# Nanobody edits against ribosomal protein bS20

A lone aspartate stands out among the lysines and arginines of one mostly helical surface of small ribosomal subunit protein bS20. That protein is the target here, and the binder is a nanobody (VHH). Every structure and binding outcome below comes from computer models of the pair, not from measurement.

Target sequence: MAHHKSAIKRIKQNEKRNARNRHQKSTLKTYIKRVREAVESKDKEAAVAALQVAIPVIDKTATKGVIHKANASRSVSRLTKLVNTLG

Starting binder: QLQLVETGGGLVKPGGSLRLSCVVSGFTIGDSELAWVRQAPGKELEWVSAILPGVGKTYYEDSVKGRFTISTDNAKNTLYLQMSSLKPEDTAVYYCARESDSIDDDDEDYYHWGQGTQVTVSS

Co-folded model of the target and the binder:
């Protein structure tokens, strides 16, 4: 049902914007990138370790209000699926 | 084909409890985020809660934390929302939803939706 998709997207875009938020988001992107790089290298052990470090960073970023909790849930879900592709 | 069917809504007095169920078919619970989203009359959709069954994590909107519990029964392919200490402001149509398969931040978060179940909290 397409009409629900647009409304949910708008809800999640109401984030605080300031210099602290940009730094926190950049830090978050770094941890996410480390997970993705480990998966690209097919290194399951490194990918699992990177994921375990990334999850609390994602959750803390949401607790601080830098990202919405729904975004945190989505990020954790998608990174976990990605790591699980290594079998 | 993917289907999500919500049940368990109804009329309840303030302070009461309800358990919503969402029976899913076409996929196995455990490999996707599932969520509850609600829409009060005349208002925009409000994200309520999500569960990541494979990770064992749950997330709640601040106004429902401590009153609502999201859970799954993987053997029954069913998502639940146990609601307690209900308030008139919880009155809404409640939908269950499954996340999209996209990893792009600009893509839709939830691709598959149920029809919704009405919860009315009134004296």
């Amino acid at each position: 049902m397409a009409h629900h998709k647009s409304a949910i997207k708008r809800i999640k875009q109401n984030e605080k914007r300031n210099a602290r938020n940009r730094h926190q988001k950049s830090t978050l992107k770094t941890y996410i990138k480390r997970v993705r790089e480990a998966v690209e290298s097919k290194d399951k052990e490194a990918a699992v370790a990177a994921l375990q470090v990334a999850i609390p960073v994602i959750d803390k970023t949401a607790t601080k209000g830098v990202i919405h909790k729904a975004n945190a849930s989505r990020s954790v879900s998608r990174l976990t699926k990605l790591v699980n592709t290594l079998g | 084909q993917l289907q999500l069917v919500e049940t368990g809504g109804g009329l309840v007095k303030p302070g009461g409890s309800l358990r919503l169920s969402c029976v899913v078919s076409g996929f196995t619970i455990g490999d996707s985020e599932l969520a509850w989203v609600r829409q009060a009359p005349g208002k925009e959709l409000e994200w309520v809660s999500a569960i990541l069954p494979g990770v064992g994590k749950t997330y709640y909107e601040d106004s429902v934390k401590g009153r609502f519990t999201i859970s799954t029964d993987n053997a029954k392919n069913t998502l639940y929302l146990q609601m307690s200490s209900l308030k008139p402001e919880d009155t809404a149509v409640y939908y269950c939803a499954r996340e999209s398969d996209s990893i792009d931040d600009d893509d839709e978060d939830y691709y598959h939706w149920g029809q919704g179940t009405q919860v009315t909290v009134s004296s």

Residues are numbered sequentially along each chain, not by an antibody scheme. Each mutant makes one edit to the running best, initially the starting binder, and is compared with it.

## I103W

Binder I103, in CDR3, only grazes target R36 and R78. Is the I103W mutant predicted to outperform the running best at binding?

No, it underperforms. The model cannot place it reliably, so its contacts are unknown. Tryptophan may be too bulky for this spot.

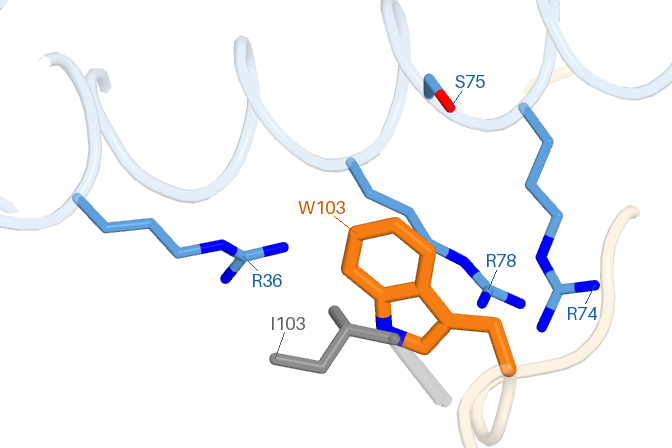
I103W overlaid on the earlier pose, with the old side chain gray, the new one orange, and target R36, R74, S75 and R78 blue. Throughout, dashed lines are the polar contacts of just the one model drawn; the text follows the consensus of the predictions, so the two can differ.

## A50N

Binder A50, in CDR2, lightly brushes target S73. Any predicted binding penalty from A50N?

Yes, a large one. No dependable pose emerges, perhaps because a space suited to a methyl group cannot take a larger, polar amide.

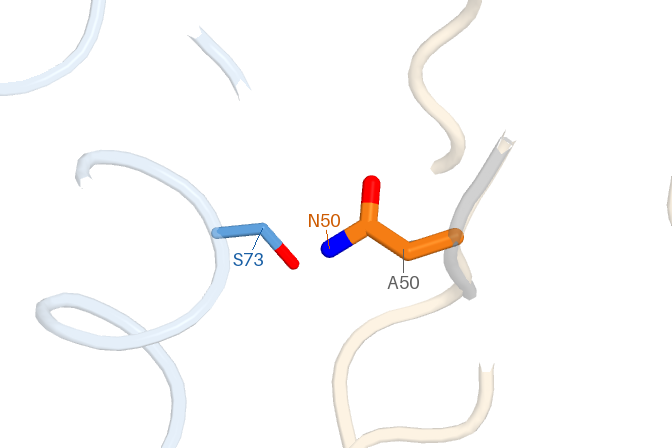
A50N overlaid on the earlier pose, beside target S73.

## E99Y

Binder E99, in CDR3, hydrogen-bonds to target S77 and forms salt bridges with R78 and K81. Is E99Y deleterious to modelled binding?

No, it is advantageous, and the edit is carried forward. Y99 hydrogen-bonds to target S73 and rests against S73 and R74. Nearby, binder E33 loses its hydrogen bond to target S73, and binder S100 replaces D107 in making a backbone hydrogen bond to target R74. A ring that fits the helix seems to be worth more here than the lost charge pairs.

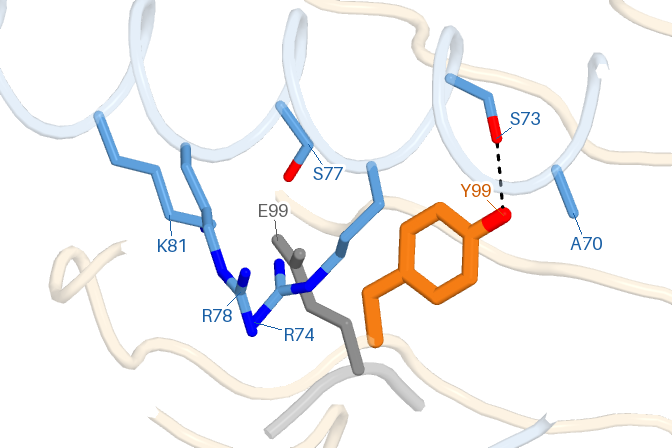
E99Y with target S73, R74, S77, R78 and K81.

## Y110L

Binder Y110, in CDR3, makes only glancing contact with target I8. Does the Y110L mutant beat the running best in predicted binding?

No, it falls short. Yet L110 settles against target I8, and binder W47, E61 and S100 gain contacts too. These added contacts do not explain the loss.

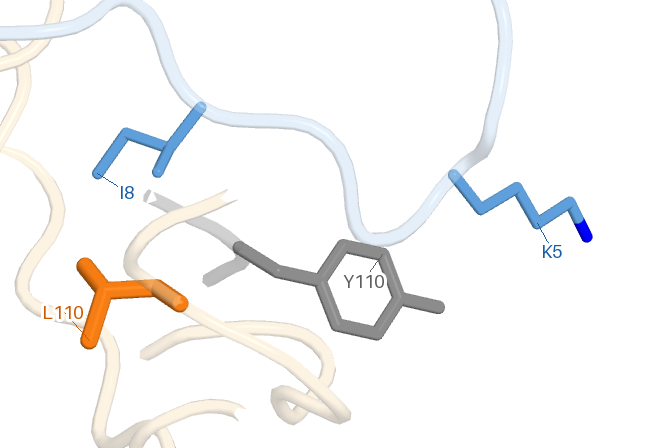
Y110L with target K5 and I8.

## E33D

Binder E33, in CDR1, lies against target S77 and forms a salt bridge with K81. Does E33D carry a computed binding penalty?

No, it brings a large bonus, and this mutant becomes the running best. D33 stays against target S77 and now hydrogen-bonds to it, though the salt bridge is absent from this model. Binder S100 gains a backbone hydrogen bond to target K81. The shorter side chain probably puts the same negative charge where it better meets the serine hydroxyl.

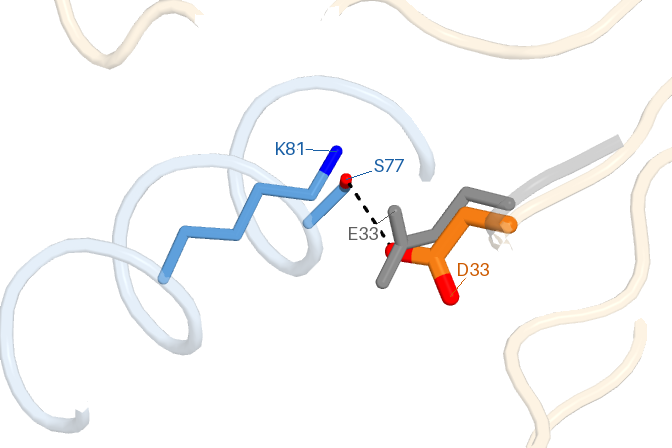
E33D with target S77 and K81.

## D105E

Binder D105, in CDR3, forms salt bridges with target R36 and R78. Is D105E expected to harm binding?

No, it is neutral, and D105 stays. E105 pairs with target R36 alone, which suggests that the second bridge from this position adds little.

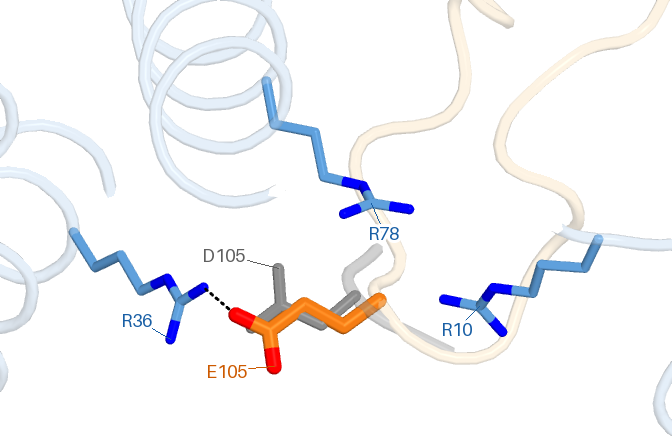
D105E with target R10, R36 and R78, the old binder overlaid on the new pose.

## Y99M

Binder Y99 hydrogen-bonds to target S73 and now lies across S73, R74 and S77. Does the Y99M mutant surpass the running best in modelled binding?

No, it does far worse. M99 merely skims target S73, S77 and K81. Methionine offers neither a flat ring nor a hydroxyl, so hydrophobic character alone appears insufficient.

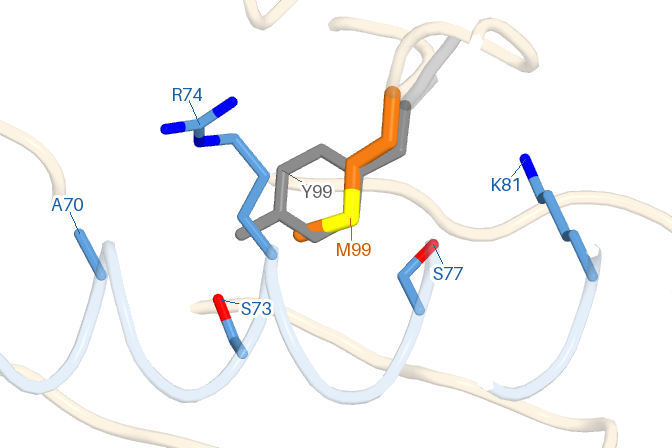
Y99M with target A70, S73, R74, S77 and K81.

## K57F

Binder K57, in CDR2, leans on target I55 and forms a salt bridge with target D59, the lone aspartate. Any cost to predicted binding from K57F?

Yes, a heavy one. The mutant's placement is uncertain. Phenylalanine could in principle suit the isoleucine, but it cannot pair with the aspartate, and that is a likely cause.

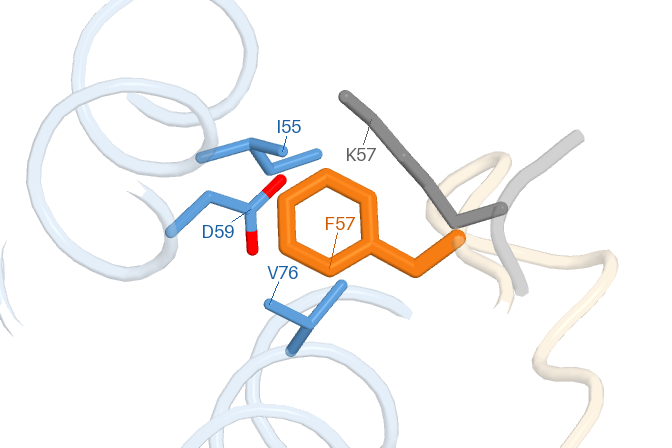
K57F overlaid on the earlier pose, with target I55, D59 and V76.

## Y99E

Binder Y99 still covers target S73, R74 and S77. Is Y99E, which restores the starting glutamate, deleterious to computed binding?

Yes, severely. E99 hardly reaches target S73, S77 and K81, and its original salt bridges do not return. Binder D33 and L52 lose packing on target S77 and S73 respectively, and new contacts elsewhere with target H68 and R78 do not compensate. The tyrosine may help seat its neighbours as well as itself.

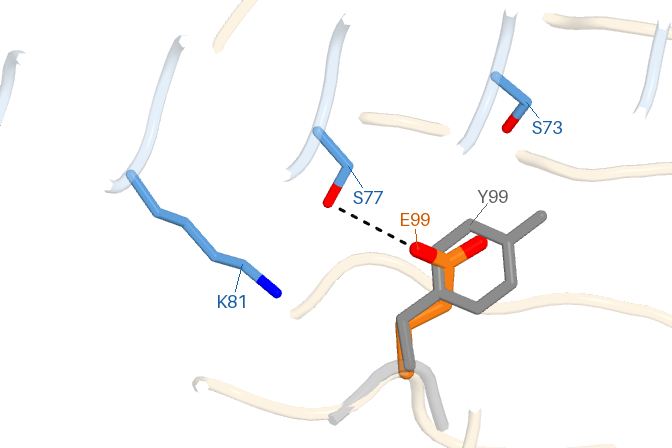
Y99E with target S73, S77 and K81, the old binder overlaid on the new pose.

## Y111S

Binder Y111, in CDR3, has no consistent contact with the target. Is the Y111S mutant expected to bind better than the running best?

Yes, it outperforms, and the edit is kept. S111 makes no lasting contact either, so the interface offers no explanation. An indirect effect on the shape of the loop is possible.

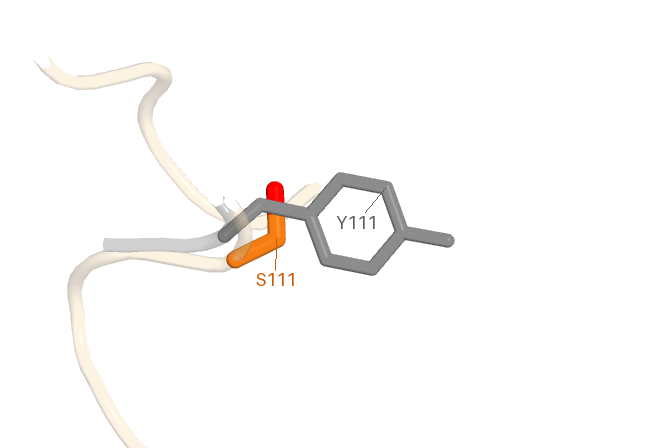
Y111S, with no target residue close enough to be drawn.

## L52S

Binder L52, in CDR2, nestles against target S73, V76 and S77. Any penalty in modelled binding from L52S?

Yes, a steep one. S52 only brushes target S73 and V76, although binder K57 picks up contact with target I55. Serine is probably too small and polar to cover the valine as leucine does.

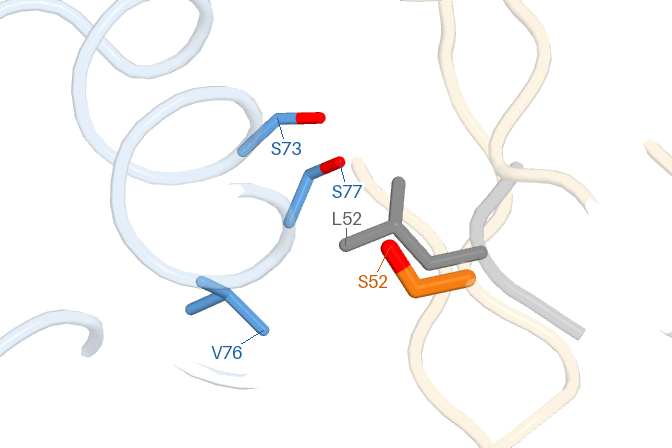
L52S with target S73, V76 and S77.

## I103T

In the running best, binder I103 now rests on target K81 and L82. Is I103T predicted to be detrimental to binding?

No, it is neutral, and I103 stays. T103 keeps both contacts and adds a backbone hydrogen bond to target R36. Threonine branches as isoleucine does, which may be enough to preserve the fit.

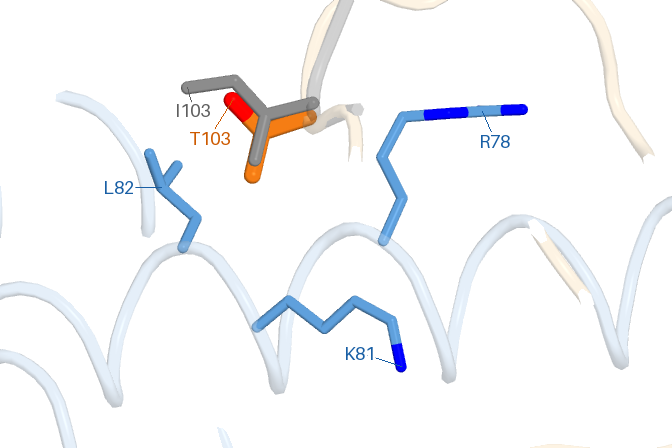
I103T with target R78, K81 and L82, the old binder overlaid on the new pose.

## V55D

Binder V55, in CDR2, sits against target I55 and T80. Does the V55D mutant outdo the running best in computed binding?

No, it falls far behind. The model finds no trustworthy pose. Although the target is positively charged overall, this patch is largely nonpolar, and burying a carboxylate against it is probably costly.

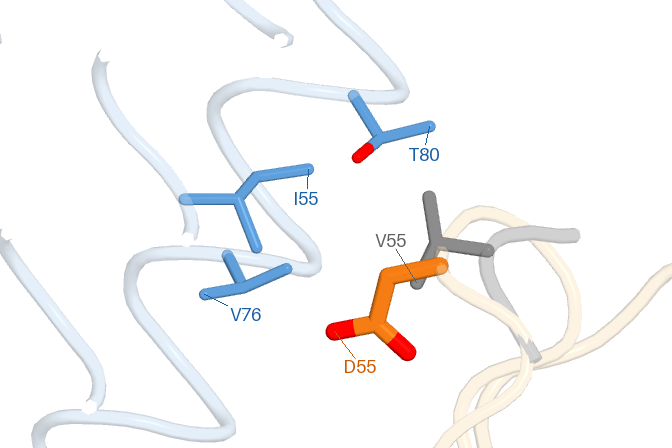
V55D overlaid on the earlier pose, with target I55, V76 and T80.

## Y99R

Binder Y99 spans target S73, R74 and S77, with a hydrogen bond to S73. Does Y99R bring a predicted binding penalty?

Yes, it does. R99 hydrogen-bonds to both target serines but packs only against S77. Binder D33 loses its packing on target S77 and a salt bridge to K81 that it makes in the running best. Arginine may replace the tyrosine's polar role without matching its fit, and it adds positive charge beside a basic helix.

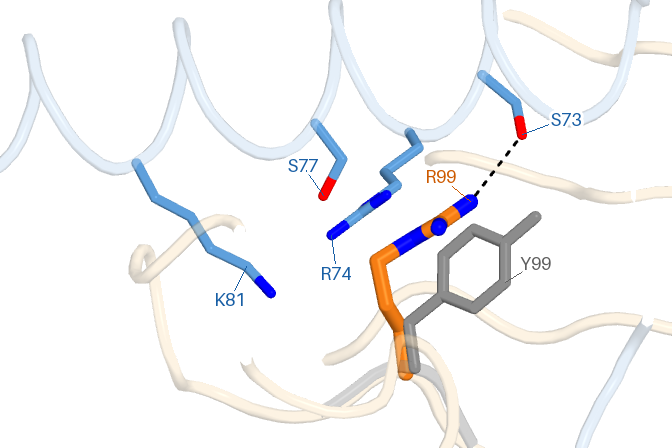
Y99R with target S73, R74, S77 and K81, the old binder overlaid on the new pose.

## S100A

Binder S100, in CDR3, makes backbone hydrogen bonds to target R74 and K81. Is S100A harmful to modelled binding?

No, it is neutral, and the edit is not adopted. A100 retains both bonds, so the serine hydroxyl seems dispensable. Contacts from binder D33 to target K81 and from binder Y59 to target A72 lapse without evident cost.

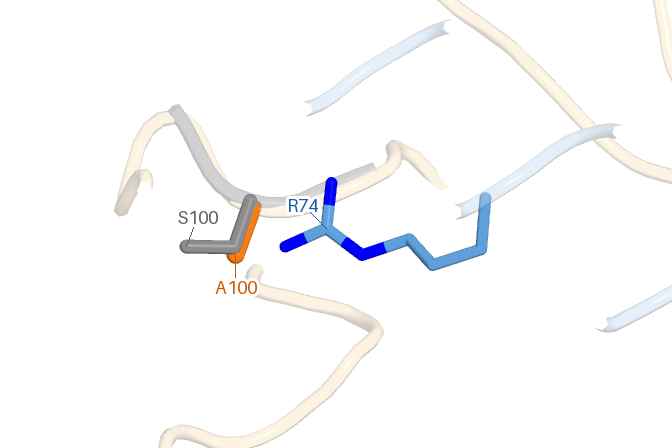
S100A with target R74.

## I103P

Binder I103 lies against target K81 and L82. Does the I103P mutant improve on the running best in predicted binding?

No, they perform alike, and I103 remains. P103 keeps only the contact with target L82, while binder S100 and S102 lose backbone hydrogen bonds to target K81 and R74 respectively. This position appears to accept a range of compact side chains.

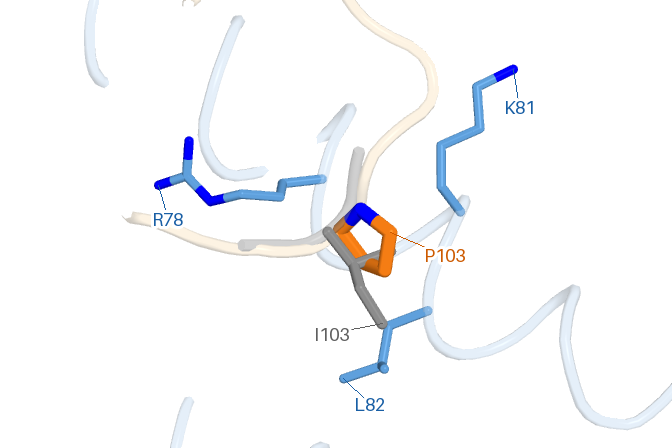
I103P with target R78, K81 and L82.

## Y59K

Binder Y59, in CDR2, hydrogen-bonds to target D59 and presses against D59, A72 and S73. Any computed binding penalty from Y59K?

Yes, a large one. The mutant cannot be positioned with confidence. Lysine might pair with the aspartate, but it probably cannot replace the ring's broad contact, and binder K57 already supplies a positive partner.

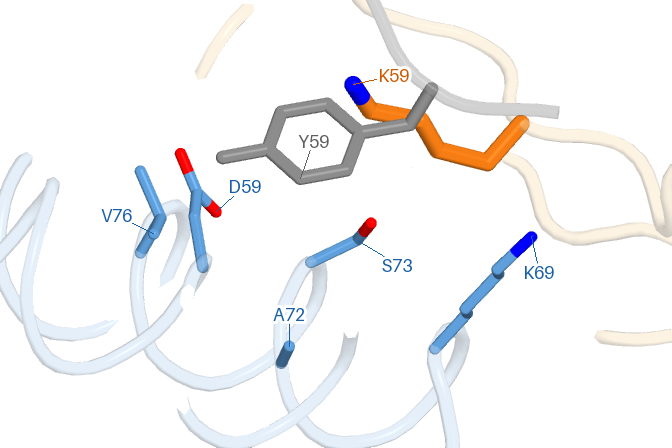
Y59K overlaid on the earlier pose, with target D59, K69, A72, S73 and V76.

## D101S

Binder D101, in CDR3, lies against target K81 and forms a salt bridge with it. Is D101S expected to be deleterious to binding?

No, it is neutral, and D101 stays. S101 scarcely meets target K81, and binder Y59 loses its contact with target A72. The bridge may be redundant, since the lysine has other partners on the binder.

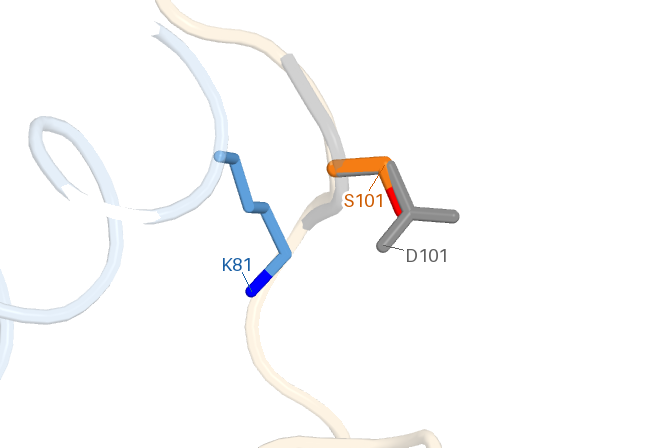
D101S with target K81, the old binder overlaid on the new pose.

## The best design and what the target wants

The best design overall carries E33D, E99Y and Y111S. It is predicted to bind far better than the starting binder, and its interface is modelled with confidence.

Final binder: QLQLVETGGGLVKPGGSLRLSCVVSGFTIGDSDLAWVRQAPGKELEWVSAILPGVGKTYYEDSVKGRFTISTDNAKNTLYLQMSSLKPEDTAVYYCARYSDSIDDDDEDYSHWGQGTQVTVSS

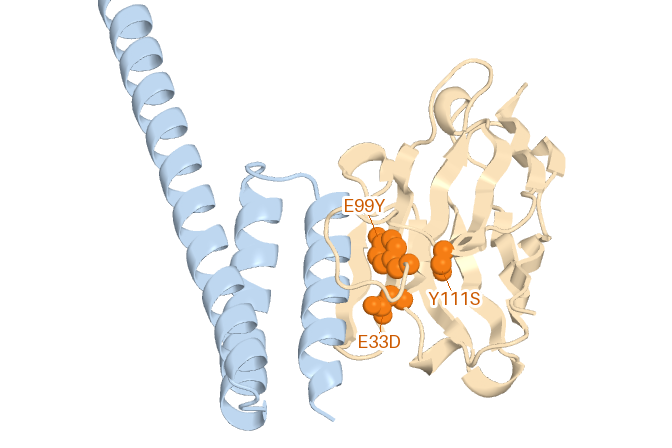
The final complex, with the target pale blue, the binder pale orange and the side chains that differ from the start as orange spheres.

Along the target helix bearing S73, R74 and S77, the predictions favor tyrosine at binder position 99, where it combines packing with a hydrogen bond. Methionine, glutamate and arginine all fare worse. At binder position 33 they favor aspartate, which hydrogen-bonds to target S77, over the longer glutamate.

In the binder's CDR2, they favor a small residue at 50 and nonpolar side chains at 52 and 55, facing target I55, V76 and T80. Target D59 is best served, among the residues tried, by lysine at binder position 57 and tyrosine at 59. Tyrosine over leucine at binder position 110 and serine over tyrosine at 111 are also preferred, for reasons the contacts do not reveal.

Binder positions 100, 101, 103 and 105 tolerate the modest edits tried, although tryptophan at 103 is best avoided. Above all, the predictions argue against giving up close packing for a charged or small polar side chain, even on a target as highly charged as this one.